# Antibody substitutions against a Microvirga DUF2384 protein

The target is a DUF2384 domain-containing protein from Microvirga.

Target sequence (residues written without a prefix): MSAAPAASIQSHDAAIVAKAVSRAAERLGLPGKVLGATIGLSEPSISRLKKGSYVLAPDSKSFELAILFLRAYRSLDAIVGGDATVAGRWLNSFNTALNARPVDAIQRITGLYQIIEYLDSRRAPL

Starting antibody Fv (heavy chain H: and light chain L:, each numbered sequentially): VH: EVQLVQSGPELKKPGASVKVSCKASGYNIASSMTNWVRQAPGQGLEWMGWIFAKLGQSTYADDFKGRFVFSLDTSVSTAYLQISSLKAEDTAVYYCERISESSNWGQGTLVTVSS VL: DIQVTQSPSSLSASVGDRVTITCITSTDVNKYLNWYQQKPGKVPKLLISGASRLQPGVPSRFSGSGSGTDFTLTISSLQPEDVATYYCLQTDEEPETFGQGTKVEIK

Folding the sequences together gives this model.
Amino acid sequence: MSAAPAASIQSHDAAIVAKAVSRAAERLGLPGKVLGATIGLSEPSISRLKKGSYVLAPDSKSFELAILFLRAYRSLDAIVGGDATVAGRWLNSFNTALNARPVDAIQRITGLYQIIEYLDSRRAPL
Amino acid sequence: EVQLVQSGPELKKPGASVKVSCKASGYNIASSMTNWVRQAPGQGLEWMGWIFAKLGQSTYADDFKGRFVFSLDTSVSTAYLQISSLKAEDTAVYYCERISESSNWGQGTLVTVSS
Amino acid sequence: DIQVTQSPSSLSASVGDRVTITCITSTDVNKYLNWYQQKPGKVPKLLISGASRLQPGVPSRFSGSGSGTDFTLTISSLQPEDVATYYCLQTDEEPETFGQGTKVEIK
Repeated sequence: MSAAPAASIQSHDAAIVAKAVSRAAERLGLPGKVLGATIGLSEPSISRLKKGSYVLAPDSKSFELAILFLRAYRSLDAIVGGDATVAGRWLNSFNTALNARPVDAIQRITGLYQIIEYLDSRRAPL
Repeated sequence: EVQLVQSGPELKKPGASVKVSCKASGYNIASSMTNWVRQAPGQGLEWMGWIFAKLGQSTYADDFKGRFVFSLDTSVSTAYLQISSLKAEDTAVYYCERISESSNWGQGTLVTVSS
Repeated sequence: DIQVTQSPSSLSASVGDRVTITCITSTDVNKYLNWYQQKPGKVPKLLISGASRLQPGVPSRFSGSGSGTDFTLTISSLQPEDVATYYCLQTDEEPETFGQGTKVEIK
């Protein structure tokens, strides 16, 4: 058996991740500049990503950041019960526990980890 | 159907306190942000802040820090605005709003403060 | 705080007229601007979110446009039921700030 099935699976996962990132950013109302800073891509690359013409390589730093961004998004989405308006408002509100607006904090890798921890600690069942 | 039903009008003297209630139905109030907005008679809308119980977070505009306290009781699906040391300039209609894609406002509560 | 300057403060127009209301913000708020309608004696109602997203049940004669600092609410053909005060709200930064309102009347 060849490694081709594993490469195909990774290719498919990359396409799924790229699409999920684009959908999440759109639902949250994130500007392309902010998304680019979050996952380490230029604004032109983000534009291509949203159109489906950018290859988000699974072994890239941007792919790893995209996974972390999606993890934060999924945690937030669960907390707000799927209400993207509430999620967007939270992202833009200054948070004293983070000493930043979350939308600014996600643009730094340390801030993205802080947000994941913040949301995970508050995602407790009921 | 989403509804927010507020408590009735209040007439108070300066120095007293008031607690306005906002009972929500049709959604989970704890997983949502509840906005508070003030409108003095004949004036425009003024954003006061919001409470998000599930994240344990509240934000107040500067003019509303101190005497104004947002709280929420999830067991009765009700948000509260408490105003202490009432002043004449607190006379206004106070609205609660569910922050959402649709228009979900309480009917408003008139608080009148006069000596 | 982000200042939101709404113009005009009031206007009077005939049924069928095109009405334009503007909001200018002191700093770039991207598309984080909402429009509300408050009919006399009624509670405010969200018409448009995110600068241009028309809310369900709002007549298609209402539209919003703009980004950054300059935003416009347009009523393409004014109807009698549109008599109201209209407010914009920036939601980019706290404190969120309303414009002072535009009172729309029928001649």

Every structure and every effect on binding here is a computational prediction, not a measurement.

## Mutant 1: L:N34D

L:N34D yields a binder predicted to grip the target more firmly than the starting design. In CDR-L1, the asparagine only grazes R89, on a target helix, whereas the aspartate forms a salt bridge with it. L:E96, already paired with R89, now also packs against it, while H:L55 loses its packing on R122.

Aspartate adds a negative charge beside the arginine with almost no change in size, which may explain the gain. This mutant becomes the baseline.

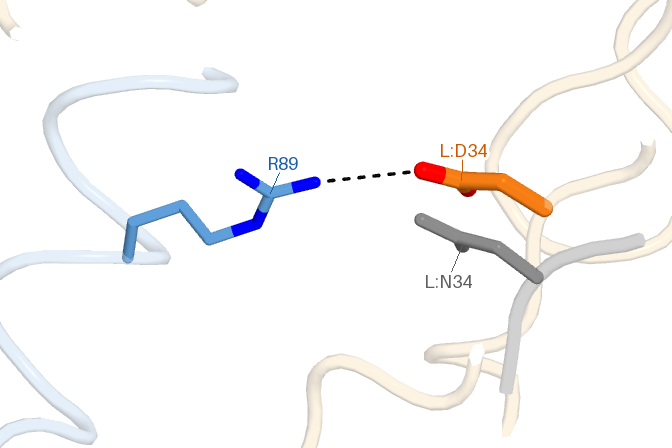
L:N34D beside R89, with the old side chain in gray, the new one in orange and the target residue in blue. Only one of the repeated predictions is pictured each time, with dashes for its possible hydrogen bonds; the text counts only contacts that most of the models share.

## Mutant 2: L:E94Y

Honestly, the L:E94Y mutant looks like a large step backward in predicted binding. The CDR-L3 glutamate hydrogen-bonds to S93 and packs against it, but the tyrosine cannot be placed with confidence.

A bulky ring may be a poor substitute for a carboxylate at this polar loop, though there are no reliable new contacts to test that idea. The baseline keeps L:E94.

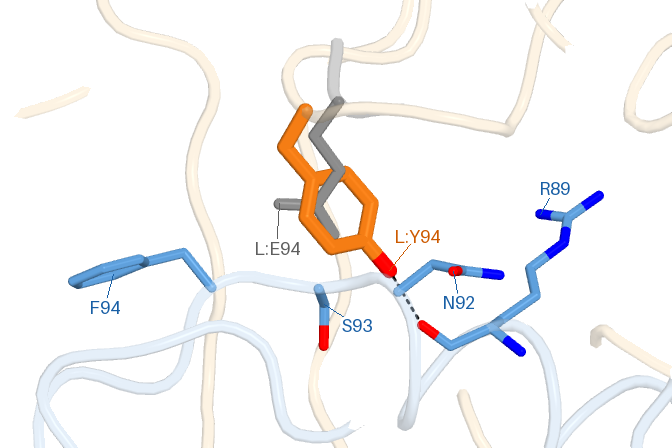
L:E94Y with target residues R89, N92, S93 and F94.

## Mutant 3: L:D92Y

Due to L:D92Y, the modelled interaction is reinforced. In the baseline, this CDR-L3 aspartate makes only glancing contact with N92 and R101. The tyrosine forms backbone hydrogen bonds to both, and neighboring L:T91 gains one to N92.

Because these bonds involve the backbone, the tyrosine may help indirectly, by settling the loop against the target. L:D92Y joins L:N34D in the baseline.

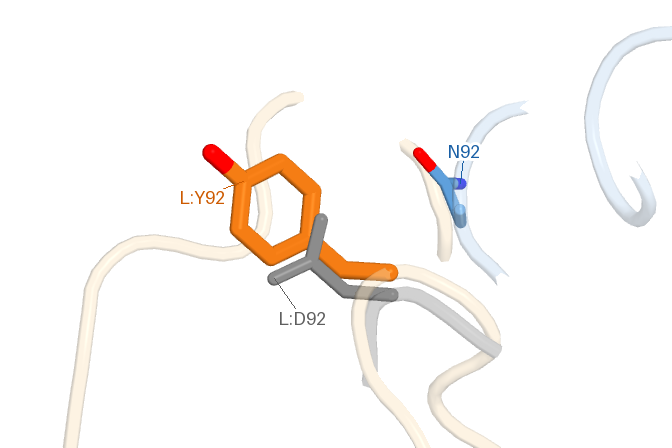
L:D92Y with target residue N92.

## Mutant 4: L:L89N

The L:L89N variant is predicted to bind the target about as well as the baseline. The CDR-L3 leucine just brushes R89, and the asparagine has no lasting target contact. H:E101 gains a hydrogen bond to T85, while the L:D34 salt bridge disappears, along with the backbone bonds from L:T91 to N92 and L:Y92 to R101.

The contacts do not explain why these losses cost so little. The substitution is not kept.

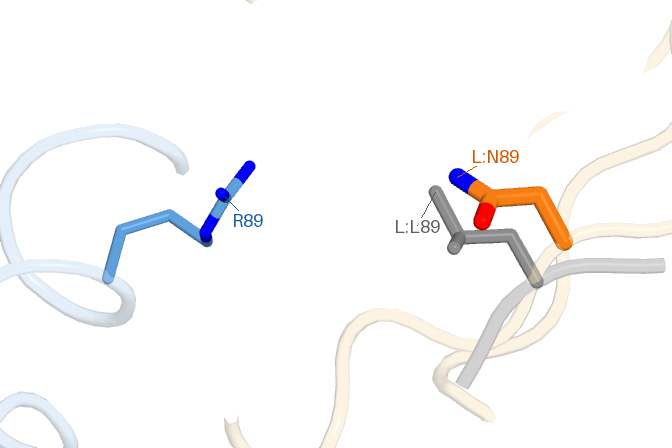
L:L89N with target residue R89.

## Mutant 5: H:W50H

My read on H:W50H is a probable loss in predicted affinity. The CDR-H2 tryptophan rests against S93, and the histidine hydrogen-bonds to it instead. H:F52 gains packing on W90, and L:E94 bonds to the F94 backbone. However, H:M33 loses V86, L:T91 loses its bond to N92, and L:E96 stops packing on R89.

The broad indole may support the surrounding interface in a way the smaller, more polar ring cannot. H:W50 stays.

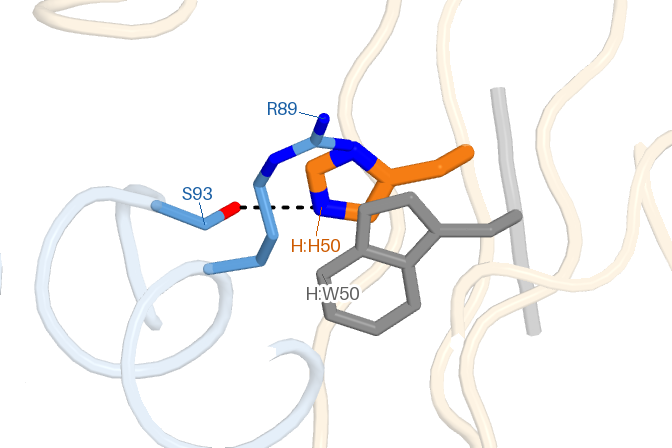
H:W50H with target residues R89 and S93.

## Mutant 6: H:E101P

In the H:E101P variant, predicted recognition of the target is far poorer. The CDR-H3 glutamate makes a backbone hydrogen bond to D83, although their negative charges sit close together. Proline hardly reaches D83. New contacts link H:S100 to D83, H:W50 to W90 and L:E94 to the F94 backbone, but the hydrogen bonds from L:T91 to N92 and L:E94 to S93 are lost.

Proline lacks an amide hydrogen and restricts the loop's shape, which probably outweighs any relief of charge repulsion. The baseline stands.

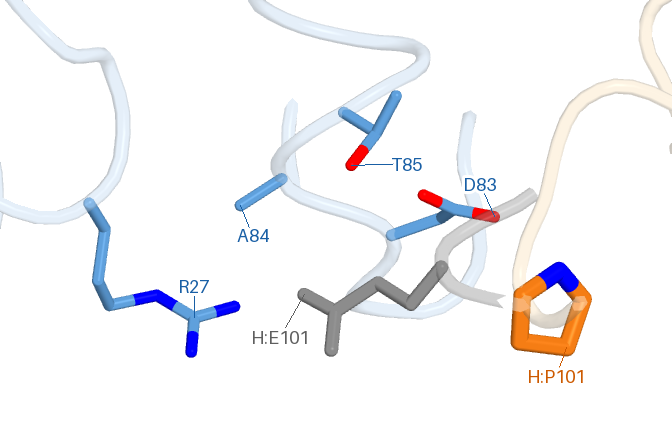
H:E101P with target residues R27, D83, A84 and T85.

## Mutant 7: H:Q57N

H:Q57N yields a binder expected to hold the target much less firmly than the baseline. The CDR-H2 glutamine hydrogen-bonds to W90 and N95, while the asparagine finds no stable partner. H:S31 gains a bond to the I79 backbone, but L:Y32 loses its bond to the L28 backbone, L:T91 its bond to N92, and L:E96 its packing on R89.

Asparagine carries the same amide on a chain one carbon shorter, so reach is the likely problem. H:Q57 is retained.

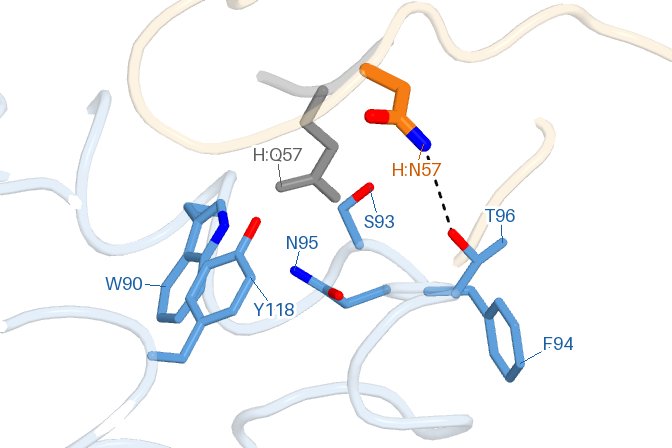
H:Q57N with target residues W90, S93, F94, N95, T96 and Y118.

## Mutant 8: L:L89F

The L:L89F mutant looks like a wash in the prediction. Leucine and phenylalanine both only skim R89, and no other contacts change.

With asparagine also neutral here, this CDR-L3 position appears to contribute little to binding. The baseline keeps its leucine.

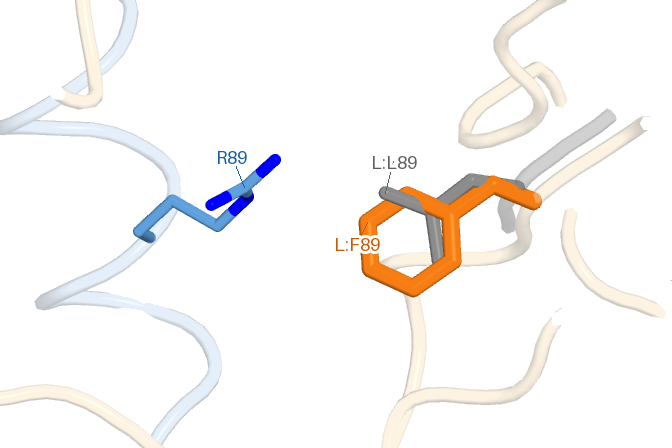
L:L89F with target residue R89.

## Mutant 9: L:R53Y

With L:R53Y, the computed interaction is essentially undisturbed. The CDR-L2 arginine has marginal contact with T85, and the tyrosine makes no consistent contact. Elsewhere, H:F52 gains packing on I79.

The position seems too peripheral for the exchange of a positive charge for a ring to matter. The substitution is not carried forward.

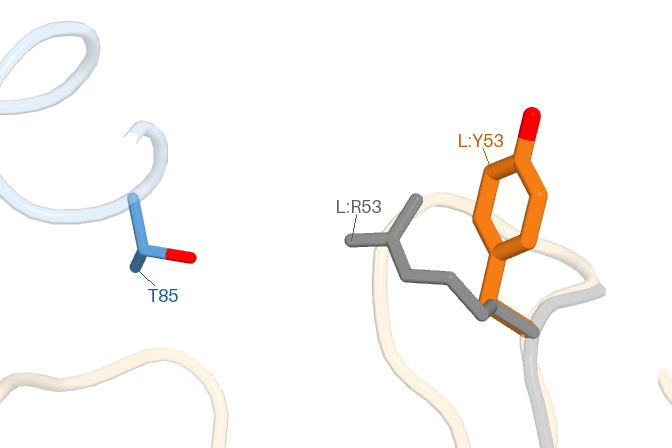
L:R53Y with target residue T85.

## Mutant 10: L:T91N

Against this target, the L:T91N variant is predicted to be a worse binder than the baseline. The CDR-L3 threonine lies against R89 and makes a backbone hydrogen bond to N92. Asparagine keeps the packing but loses the bond, and L:E96 no longer packs on R89.

Threonine's compact, branched side chain may fit beside the arginine better than a more polar amide. L:T91 stays.

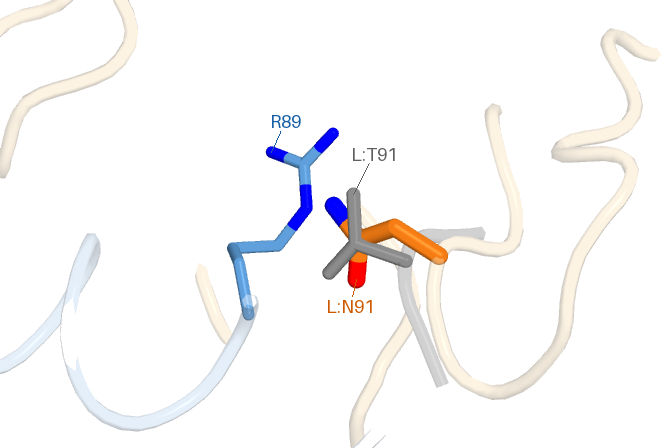
L:T91N with target residue R89.

## Mutant 11: L:N30Y

I read L:N30Y as a large gain in predicted affinity. The CDR-L1 asparagine scarcely meets P31, in a target loop, whereas the tyrosine packs against it. No other contacts change.

Aromatic rings often stack favorably on proline, and this added surface is the likely source of the gain. The baseline now carries L:N30Y, L:N34D and L:D92Y.

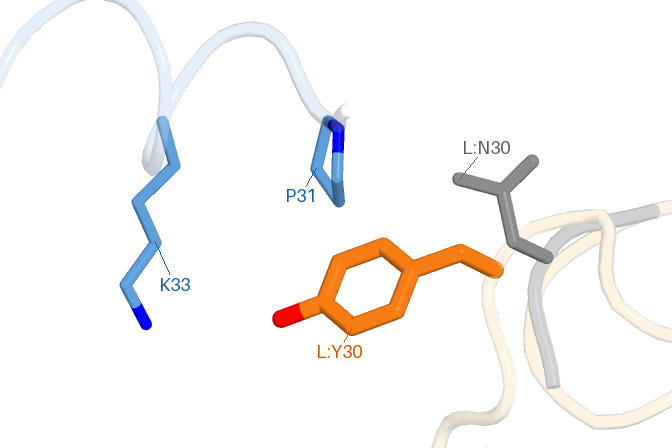
L:N30Y with target residues P31 and K33.

## Mutant 12: L:T91N with L:Y30 present

When L:T91N is made on the new baseline, predicted recognition of the target is poorer. This time asparagine keeps both of threonine's contacts, the packing on R89 and the backbone bond to N92. L:Y32 loses its hydrogen bond to the G29 backbone, while H:L55 gains a backbone bond to R122.

Loss of the N92 bond therefore cannot explain both results. Each time a different light-chain contact suffers, suggesting that threonine helps position its neighbors. The baseline is unchanged.

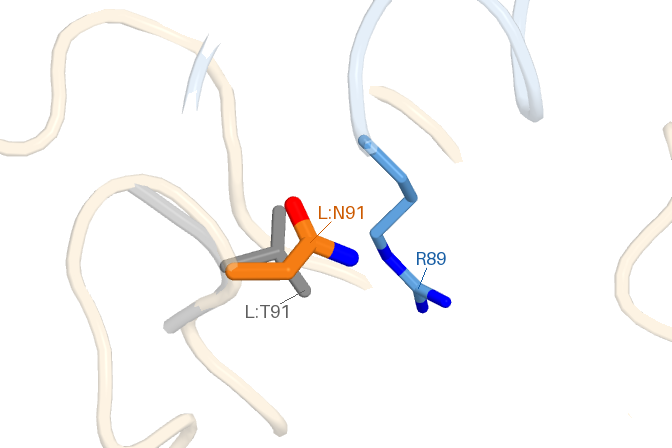
L:T91N beside target residue R89.

## Mutant 13: L:Y92D

L:Y92D, which restores the starting residue, yields a binder predicted to grip less firmly than the baseline. Both residues make the backbone hydrogen bond to R101, but with aspartate, L:Y32 loses its bond to the L28 backbone.

Tyrosine is thus preferred in both directions, and the R101 bond alone cannot be the reason. An indirect effect on the light-chain loops remains plausible. L:Y92 stays.

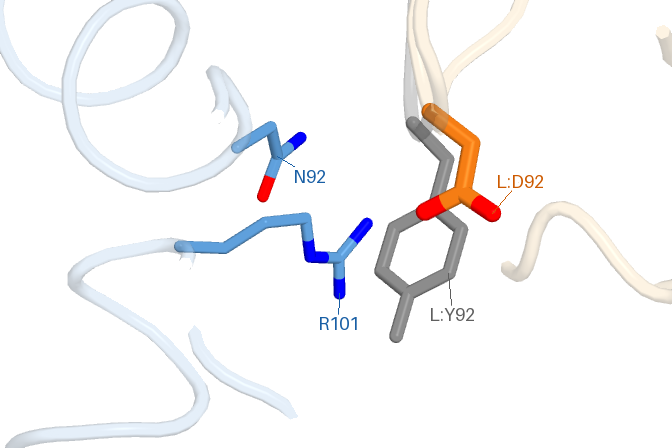
L:Y92D with target residues N92 and R101.

## Mutant 14: H:I99L

Honestly, the H:I99L mutant looks like a draw in modelled binding. The CDR-H3 isoleucine packs against R89, and leucine covers both R89 and T85. L:S49 gains a hydrogen bond to T85, but packing is lost between H:M33 and W90, H:F52 and V80, and H:L55 and R122.

The gains and losses seem to cancel, with either aliphatic side chain suiting the arginine's hydrocarbon stem. The baseline keeps isoleucine.

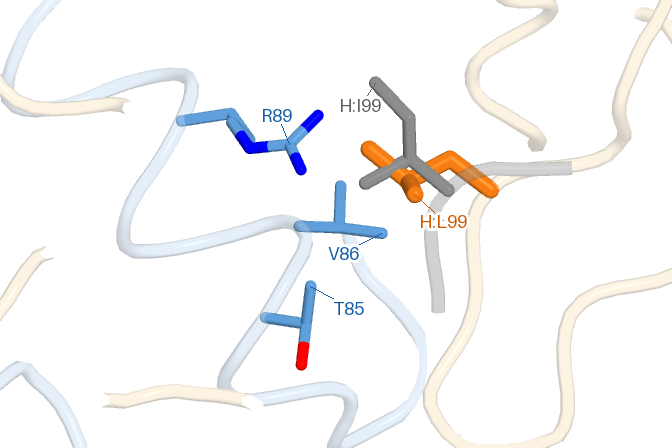
H:I99L with target residues T85, V86 and R89.

## Mutant 15: L:D34Q

After L:D34Q, the predicted interaction is about as strong as before. The aspartate's salt bridge to R89 gives way to a faint contact from glutamine, and H:L55 gains a backbone hydrogen bond to R122.

This qualifies the first mutant: aspartate beats asparagine there, yet its charge is dispensable here. The new bond may compensate, or the two added tyrosines may make the bridge less important, but the contacts do not settle it. L:D34 is kept.

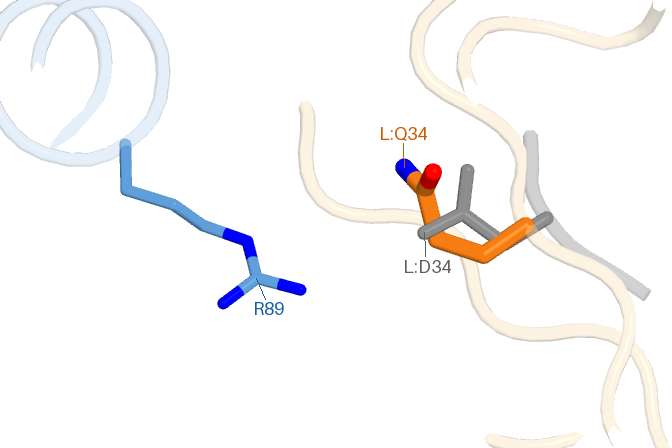
L:D34Q with target residue R89.

## Mutant 16: H:E101P with L:Y30 present

The H:E101P variant is computed to be a worse binder than the current baseline. Glutamate here has both its backbone bond to D83 and a hydrogen bond to the A84 backbone, while proline only grazes D83. H:S100 and H:W50 again pick up D83 and W90, respectively. H:L55 trades packing on R122 for a backbone bond, and H:M33 loses W90.

The penalty is smaller than before, but again suggests that this loop needs a backbone free to hydrogen-bond. H:E101 stays.

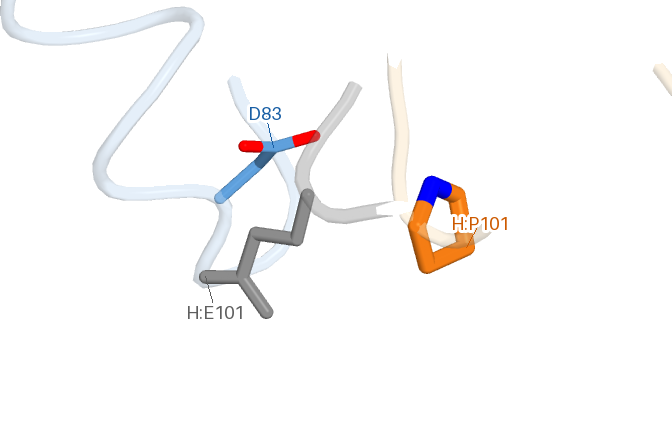
H:E101P beside target residue D83, with the old binder laid onto the new pose.

## Mutant 17: H:M33V

My read on H:M33V is that predicted affinity probably falls. The CDR-H1 methionine packs against V86, R89 and W90, while valine manages only a light touch on V86. H:E101 also loses its bond to the A84 backbone.

Valine is hydrophobic too, but appears too short to span these three helix residues. The baseline keeps methionine.

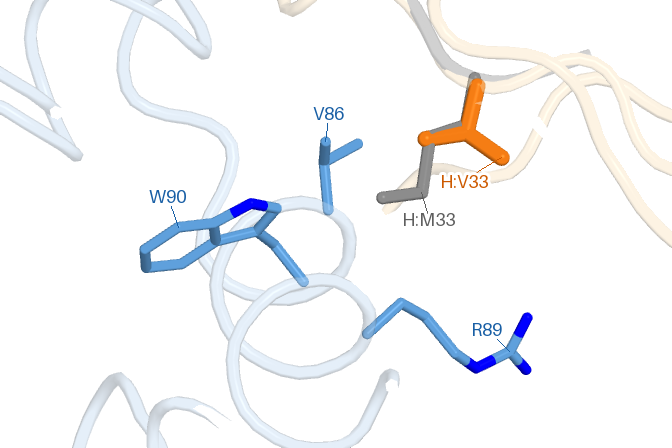
H:M33V with target residues V86, R89 and W90.

## The final design

The best design is mutant 11, carrying L:N30Y, L:N34D and L:D92Y. It is predicted to bind far better than the starting design, and its interface is modelled with confidence.

Final sequence: VH: EVQLVQSGPELKKPGASVKVSCKASGYNIASSMTNWVRQAPGQGLEWMGWIFAKLGQSTYADDFKGRFVFSLDTSVSTAYLQISSLKAEDTAVYYCERISESSNWGQGTLVTVSS VL: DIQVTQSPSSLSASVGDRVTITCITSTDVYKYLDWYQQKPGKVPKLLISGASRLQPGVPSRFSGSGSGTDFTLTISSLQPEDVATYYCLQTYEEPETFGQGTKVEIK

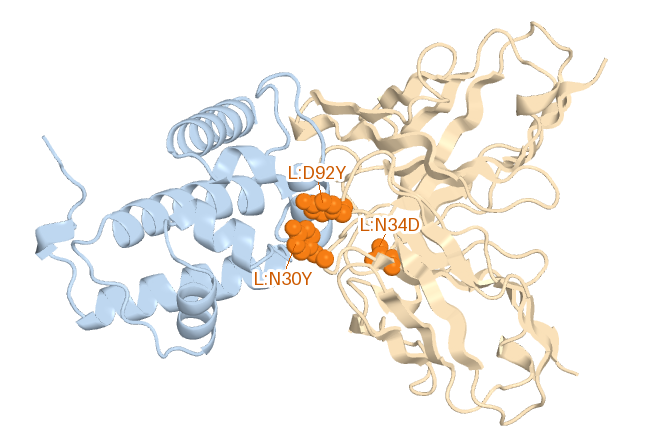
The whole final complex, with the target in pale blue, the binder in pale orange and the side chains that differ from the start as orange spheres.

## What this target wants from a binder

The predictions favor surrounding R89 with both packing and negative charge. A long hydrophobic side chain at H:33, isoleucine or leucine at H:99, and threonine at L:91 supply the packing. L:E96 and L:D34 form salt bridges, although glutamine serves about equally at L:34 in the final design.

Along the target's loops, they favor tyrosine at L:30 against P31 and tyrosine at L:92 near N92 and R101. S93 is best served by tryptophan at H:50 and glutamate at L:94, and glutamine at H:57 has the length to reach W90. H:F52, H:K54 and H:L55 cover the patch around I79, and L:Y32 bonds to the L28 and G29 backbone, but these positions, like L:E96, are untested by substitution.

The predictions disfavor shortening H:M33 or H:Q57, and placing histidine at H:50, proline at H:101, asparagine at L:91 or tyrosine at L:94. The substitutions tried at L:53 and L:89, which hardly meet the target, make little predicted difference.